The target is the anti-sigma factor antagonist from Eubacteriales.

Target sequence: MLELQTIVKGTDRMIELIGELDIATVDKFKTSVEEARQGATALILNMEKLSFVDSTGVGGLLNVIKSLKNDNIDVKIRNLSAEVYEVFDLLGLPMLLGREVFEQRE

Starting minibinder sequence: SNFFISEAEYEEMLEKYEIELLKEIAQSLLLALVSDDDSERDEFLELLRERMPDIYEKFMEADDDDDEDRRLSLASFLDPLIEVIRKKRARERQ

Predicted structure:
Amino acid sequence: MLELQTIVKGTDRMIELIGELDIATVDKFKTSVEEARQGATALILNMEKLSFVDSTGVGGLLNVIKSLKNDNIDVKIRNLSAEVYEVFDLLGLPMLLGREVFEQRE
Amino acid sequence: SNFFISEAEYEEMLEKYEIELLKEIAQSLLLALVSDDDSERDEFLELLRERMPDIYEKFMEADDDDDEDRRLSLASFLDPLIEVIRKKRARERQ
Repeated sequence: MLELQTIVKGTDRMIELIGELDIATVDKFKTSVEEARQGATALILNMEKLSFVDSTGVGGLLNVIKSLKNDNIDVKIRNLSAEVYEVFDLLGLPMLLGREVFEQRE
Repeated sequence: SNFFISEAEYEEMLEKYEIELLKEIAQSLLLALVSDDDSERDEFLELLRERMPDIYEKFMEADDDDDEDRRLSLASFLDPLIEVIRKKRARERQ
């Protein structure tokens, strides 16, 4: 189950991901991003409530972020749980997507 | 049907390999899965053949004339690989 909530502020978008990003939900995620990106110059994926991700979800995320960057939309990922970040880290996503995509807290 | 070996057999074969090699394989497999370019798939298969020949042989035993079916089989490998890596990291952390 995945729920998506989009907040629009001018040309900025924030999409809150709630639940699981996997083979059953990745198409819903892609559709929501396609809708939110219209007119956007920046898009934040808020993953505070993302509890699970599988390899299909990661693949969909990679494709979405690369598409956004190709259209010069500034994309950031925020509020990753330690568990989800572990999956992203072992798969090398910071290197693949660029470390600037990942919000770091100091 | 999605695996030419059982998931349990596959996971057991992976256990003997070091975490860093398993991560390298997982990252190469992810690239092969998300890429439309056969070069990423070929790089993954070459890495697997060089570094995990036992798993390579099992993968090639499920040879299929349809590239789409082969792509689905690759997807079946990645999640169990992630799980083995996570379990090994948890054991080493303690």

All structures here, and all verdicts on whether a mutation strengthens, weakens or maintains binding, come from computation rather than measurement.

## Round 1: position 30

Introduced into the starting binder, isoleucine in place of Leu30 is a large setback for predicted binding. Leu30, in the binder's second helix, rests against a hydrophobic patch formed by target Val58, Leu62 and Leu91. With isoleucine, the complex cannot be modelled reliably. The two side chains are the same size, but isoleucine branches closer to the backbone, so this patch probably demands a particular shape.

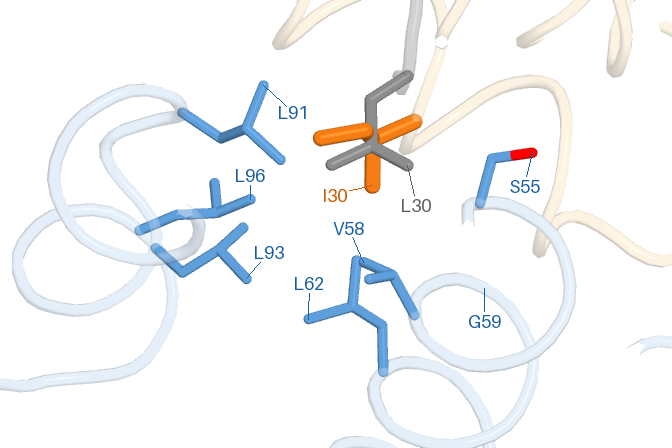
Isoleucine (orange) in place of Leu30 (gray), with target residues in blue, including Val58, Leu62 and Leu91. Here and below, any dashes link polar atoms that lie close in one sampled model; a bond that most other predictions lack is treated as absent in the text.

## Round 2: position 86

Asparagine in place of Arg86 seems, in the prediction, to hurt binding badly. From the binder's fifth helix, Arg86 forms a salt bridge with target Glu86. Asparagine, short and uncharged, only grazes target Leu90. Binder Arg89 gains a contact with that leucine, but this apparently cannot make up for the lost charge pair.

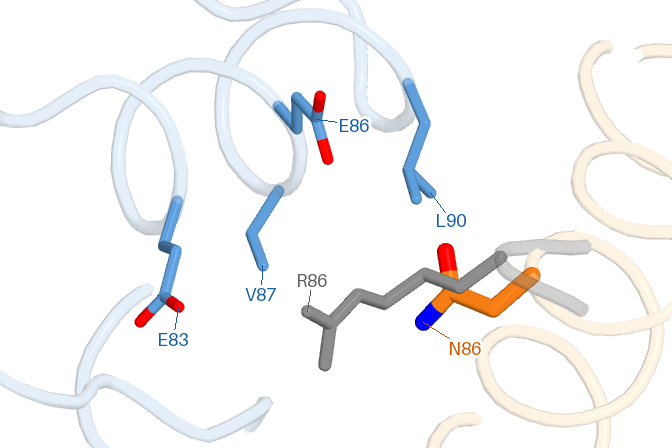
Asparagine in place of Arg86, with target Glu83, Glu86, Val87 and Leu90.

## Round 3: position 78

The binder bearing phenylalanine in place of Leu78 is predicted to stick far less well than the current lead, still the starting design. Leu78 lies against target Ser55, and the ring reaches both Ser55 and Leu91. Elsewhere, binder Gln27 and Asp79 each lose a hydrogen bond, and binder Leu31 leaves target Leu96. The ring may be too bulky to let the rest of the interface settle.

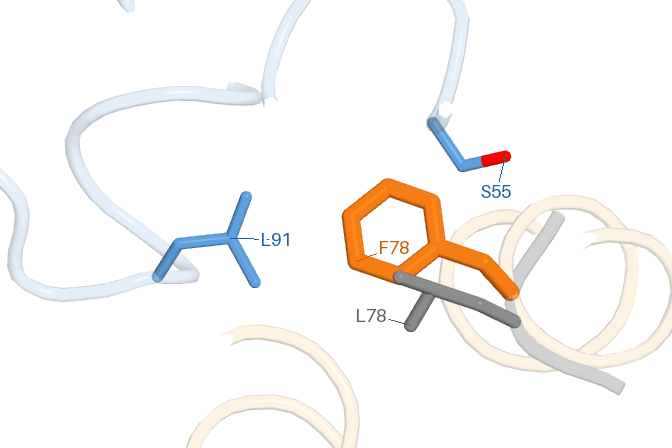
Phenylalanine in place of Leu78, with target Ser55 and Leu91.

## Round 4: position 27

Asparagine in place of Gln27 is expected to leave the binder far less able to bind. Gln27 hydrogen-bonds to the backbone of target Leu90 while lying against Leu91 and Gly92. The variant yields no dependable binding arrangement. Asparagine offers the same amide on a chain one carbon shorter, which suggests that reach is essential here.

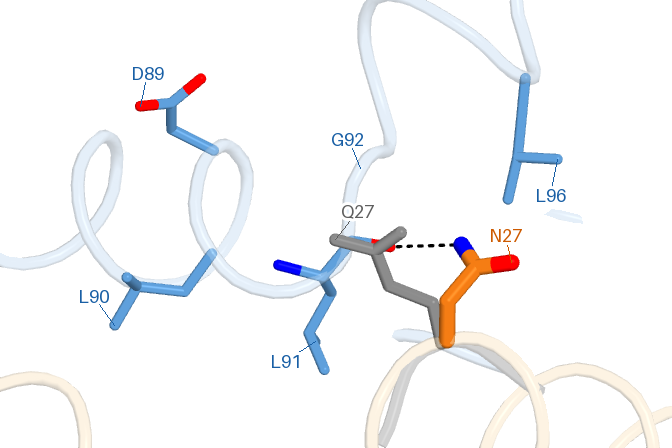
Asparagine in place of Gln27, with target residues including Leu90, Leu91 and Gly92.

## Round 5: position 79

According to the prediction, isoleucine in place of Asp79 makes the binder much worse at holding the target. Asp79 sits near the like charge of target Asp54, but it hydrogen-bonds to both the side chain and backbone of target Ser55. Isoleucine makes no lasting contact. The binder shifts, and its Gln27 and Leu30 no longer nestle against target Leu91. The hydrogen bonds appear to be worth more than any relief from repulsion.

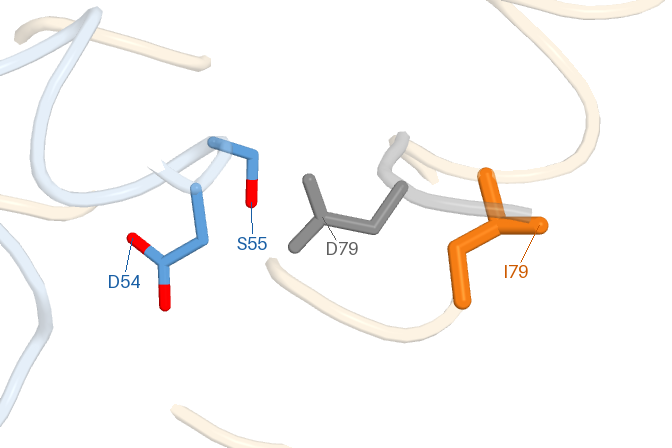
Isoleucine in place of Asp79, with target Asp54 and Ser55.

## Round 6: positions 79 and 86

Predicted affinity falls sharply with histidine in place of Asp79 and methionine in place of Arg86. The pair removes both the aspartate that bonds to target Ser55 and the arginine that pairs with target Glu86, and no trustworthy complex emerges. The blame cannot be divided, although both positions have already proved sensitive.

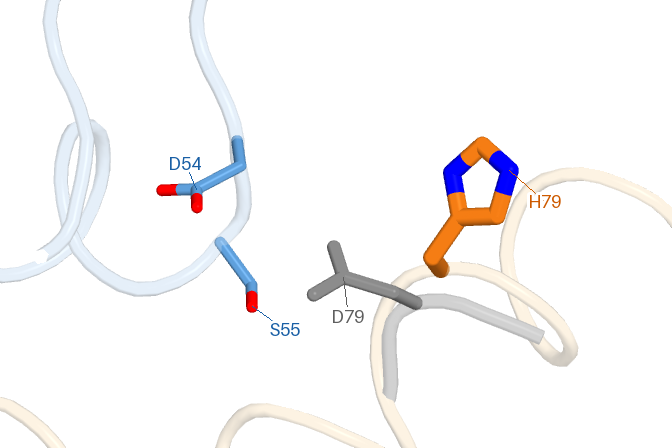
Histidine in place of Asp79, with target Asp54 and Ser55.

## Round 7: positions 23 and 26

Introduced together, valine in place of Lys23 and valine in place of Ala26 are a major setback for predicted binding. The original residues only brush target Leu90 and Leu91, respectively, yet the variant's position on the target becomes uncertain. Such light contacts explain little. Valine is a poor helix former, so either mutation, or both, might unsettle the second helix.

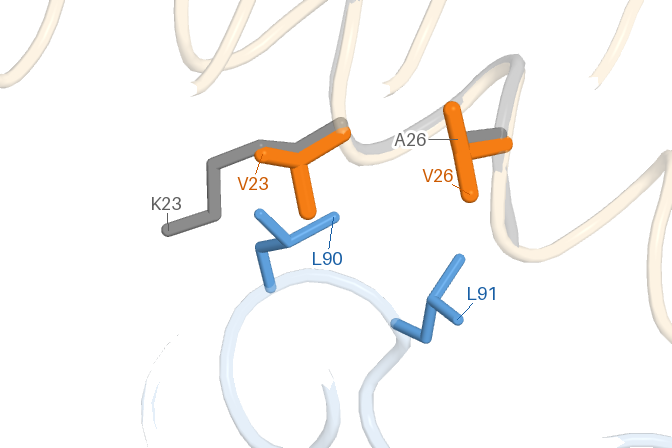
Valines in place of Lys23 and Ala26, overlaid on the earlier design's pose, with target Leu90 and Leu91.

## Round 8: position 31

Phenylalanine in place of Leu31 appears to hurt modelled binding. Leu31 touches target Leu96, and the ring adds target Leu62 and Lys66. However, the binder shifts: its Gln27 moves its hydrogen bond from the backbone of target Leu90 to that of Leu91, and its Val34 leaves target Leu62. The added contacts seem to come at the expense of the overall fit.

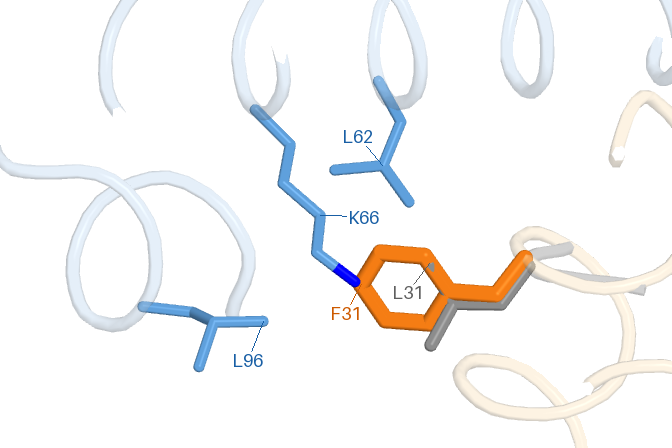
Phenylalanine in place of Leu31, with the old binder overlaid on the new pose and target Leu62, Lys66 and Leu96.

## Round 9: position 33

The binder bearing methionine in place of Leu33 is predicted to stick better than the current lead. Leu33 has no consistent partner on the target, whereas methionine settles against target Ser55. Binder Asp79 loses some close contact with that serine but keeps its hydrogen bonds. A longer, flexible side chain plausibly spans the gap without forcing the binder aside. This variant becomes the current lead.

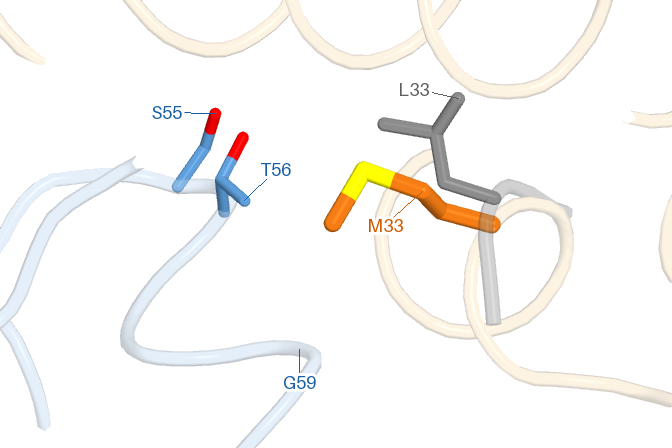
Methionine in place of Leu33, with target Ser55, Thr56 and Gly59.

## Round 10: position 23

Glutamate in place of Lys23 is expected to leave the binder better able to bind. Where lysine only skims target Leu90, glutamate lies against it. Binder Arg89 also meets that leucine, and binder Ile82 reaches target Ser55. Glutamate forms no salt bridge with the target, so the gain may reflect snugger packing. The mutation joins Met33 in the current lead.

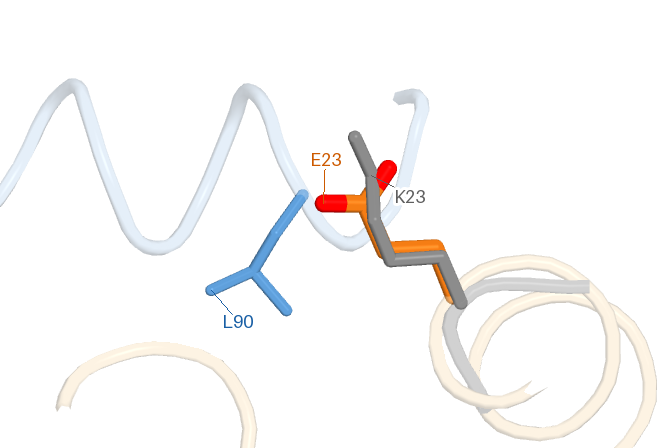
Glutamate in place of Lys23, with target Leu90.

## Round 11: position 85

According to the prediction, tyrosine in place of Ile85 makes the binder far worse at holding the target. Ile85 leans on target Leu90. Tyrosine keeps this contact and adds target Glu86, but binder Arg89 loses both its contact with Leu90 and its salt bridge to target Asp89. The large ring probably crowds this part of the interface.

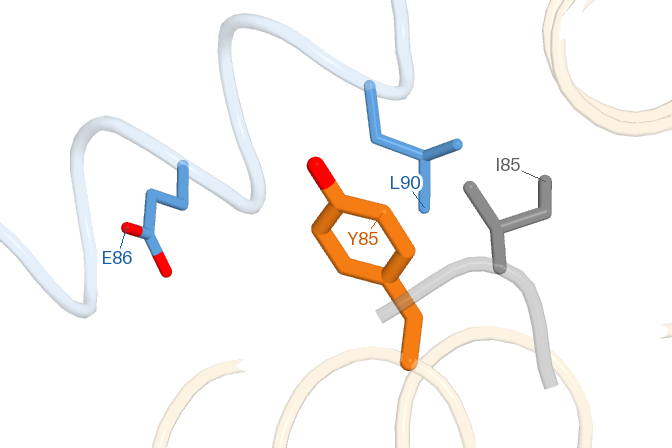
Tyrosine in place of Ile85, with target Glu86 and Leu90.

## Round 12: position 76

Computed affinity is essentially unchanged with arginine in place of Ser76. Although this position is in the fifth helix, neither residue engages the target consistently, so the added charge presumably has nothing to pair with. The current lead keeps its serine.

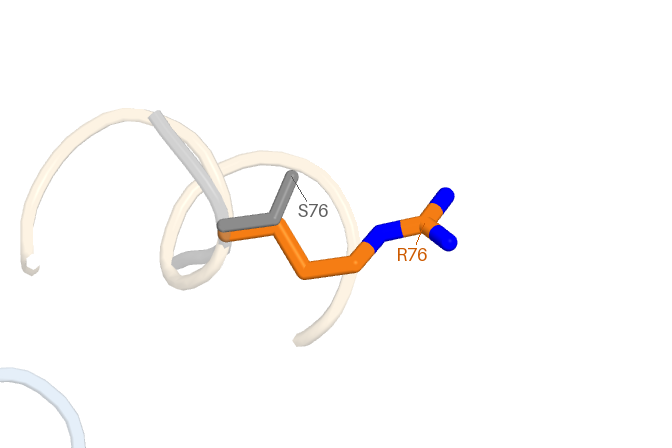
Arginine in place of Ser76, with no target residue near enough to show.

## Round 13: positions 4 and 85

Introduced together, leucine in place of Phe4 and valine in place of Ile85 are neutral for predicted binding. Position 4 lies in a loop and has no regular target contact with either residue. Valine preserves isoleucine's contact with target Leu90, suggesting that a compact hydrophobic group suffices where tyrosine is too large. Neither mutation is kept.

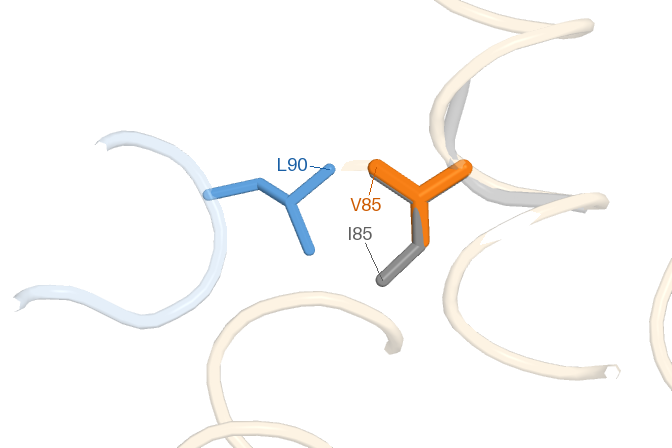
Valine in place of Ile85, with target Leu90.

## Round 14: positions 29 and 80

Alanine in place of Leu29, combined with glycine in place of Pro80, seems to help predicted binding. Neither position holds the target before or after. Elsewhere, the backbone of binder Ala75 gains a hydrogen bond to target Ser55, while binder Ile82 loses touch with that serine. The effect is probably indirect: removing a proline may relax the fifth helix, but neither mutation is tested alone. Both enter the current lead.

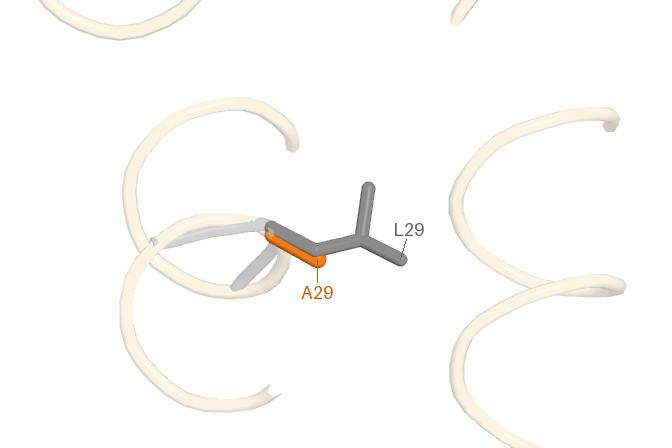
Alanine in place of Leu29, with no target residue near enough to show.

## Round 15: position 89

The binder bearing tyrosine in place of Arg89 is predicted to stick about as well as the current lead. Both side chains lie along target Glu86 and Leu90. The salt bridge to target Asp89 disappears, as does the contact between binder Glu23 and target Leu90. That bridge therefore looks dispensable, at least when a ring covers the same surface. The current lead retains arginine.

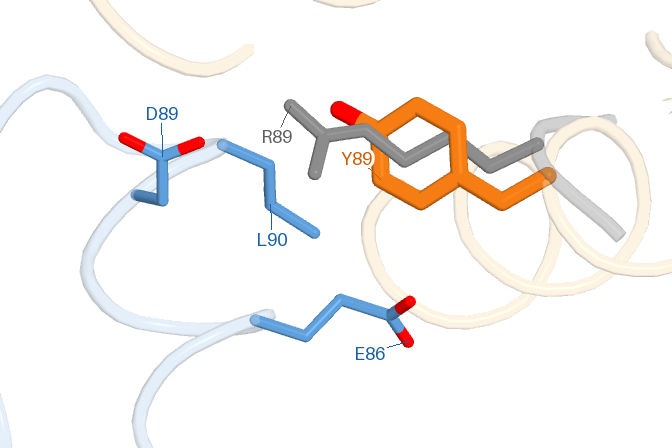
Tyrosine in place of Arg89, with target Glu86, Asp89 and Leu90.

## Round 16: position 23

Alanine in place of Glu23 is expected to leave the binder less able to bind. Alanine hardly reaches target Leu90, and binder Arg89 no longer rests on target Glu86. Since round 15 loses the Glu23 contact without penalty, that contact alone is an incomplete explanation; glutamate may also help position its neighbors. Glu23 stays.

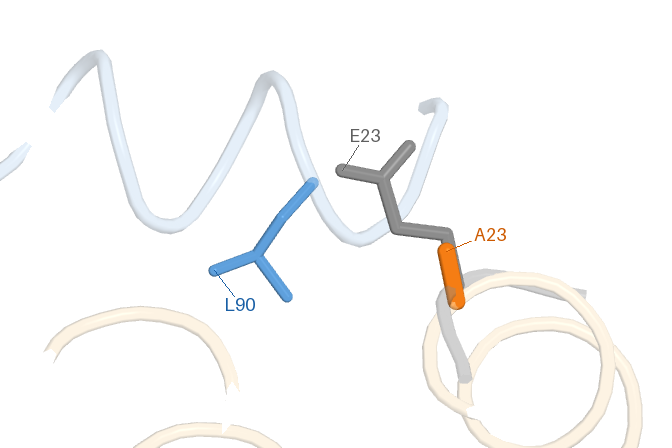
Alanine in place of Glu23, with target Leu90.

## Round 17: position 75

According to the prediction, threonine in place of Ala75 makes the binder no better or worse at holding the target. The backbone hydrogen bond to target Ser55 gives way to faint contacts with Ser55 and Thr56, and binder Leu78 loses a contact with target Leu91. This tolerance cautions against crediting that hydrogen bond for the gain in round 14. Alanine is retained.

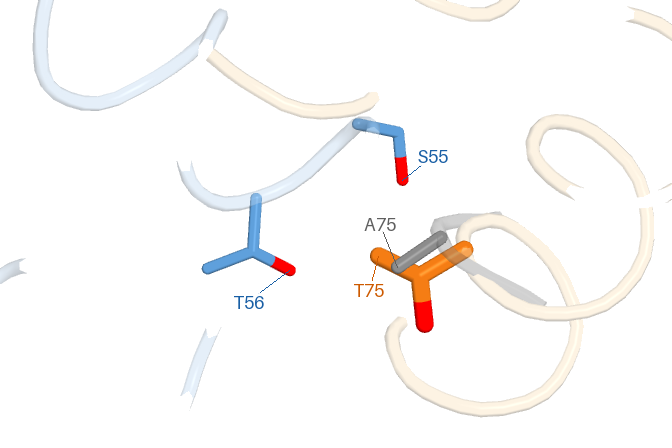
Threonine in place of Ala75, with target Ser55 and Thr56.

## Round 18: positions 34 and 78

Predicted affinity is reduced with alanine in place of Val34 and alanine in place of Leu78. Position 34 exchanges its contact with target Gly59 for one with Leu62 and a backbone hydrogen bond to Asn63. Position 78, previously against target Ser55 and Leu91, now just grazes Ser55. Lost hydrophobic bulk is a plausible cause, though the two mutations cannot be separated. Neither is kept.

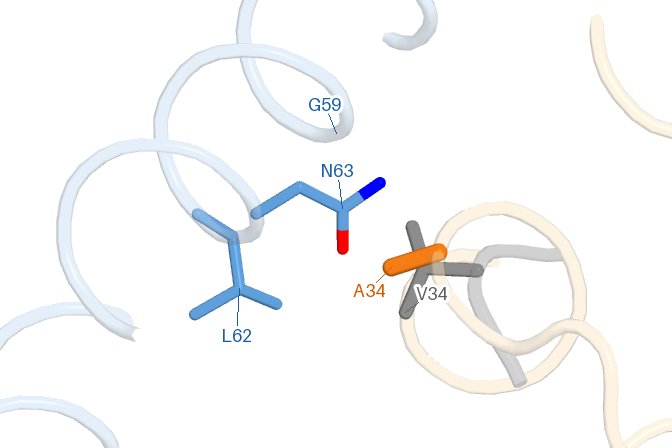
Alanine in place of Val34, with target Gly59, Leu62 and Asn63.

## What the predictions favor

The best design is the lead from round 14, carrying Glu23, Ala29, Met33 and Gly80. It is predicted to bind far better than the starting design, and its interface is modelled with confidence.

Final sequence: SNFFISEAEYEEMLEKYEIELLEEIAQSALLAMVSDDDSERDEFLELLRERMPDIYEKFMEADDDDDEDRRLSLASFLDGLIEVIRKKRARERQ

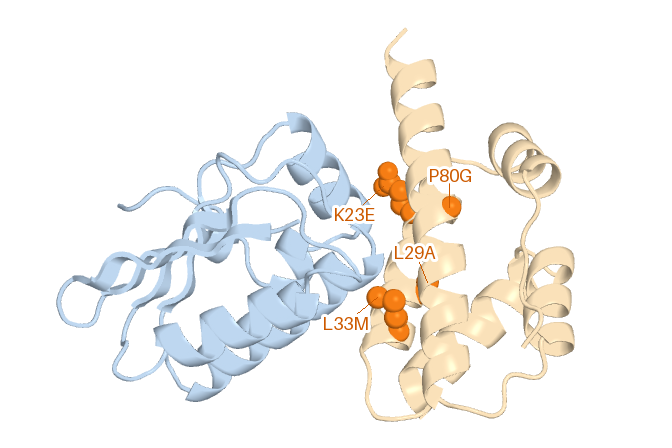
The final complex, with the target pale blue, the binder pale orange and the side chains that differ from the start as orange spheres.

The predictions favor closely fitted aliphatic side chains against the target's hydrophobic surface. Binder Leu30 covers target Val58, Leu62 and Leu91, binder Leu31 meets Leu96, and binder Leu78 and Ile82 share Leu91. Beside target Leu90, binder position 85 accepts isoleucine or valine, and position 23 does best with glutamate among the residues tried. Flexible methionine at binder position 33 adds contact with target Ser55.

The favored polar anchors are binder Gln27, long enough to reach the backbone of target Leu90; binder Asp79, hydrogen-bonded to target Ser55; and binder Arg86, paired with target Glu83 and Glu86. Binder positions 75, 76 and 89 tolerate the substitutions tried, and Ala29 with Gly80 is favored as a pair.

The changes to avoid, on these predictions, are shortening or stripping the polar anchors, swapping Leu30 for isoleucine, placing valines at both 23 and 26, trimming both 34 and 78 to alanine, and putting aromatic rings at 31, 78 or 85, where each ring gains contacts of its own while its neighbors lose some of theirs.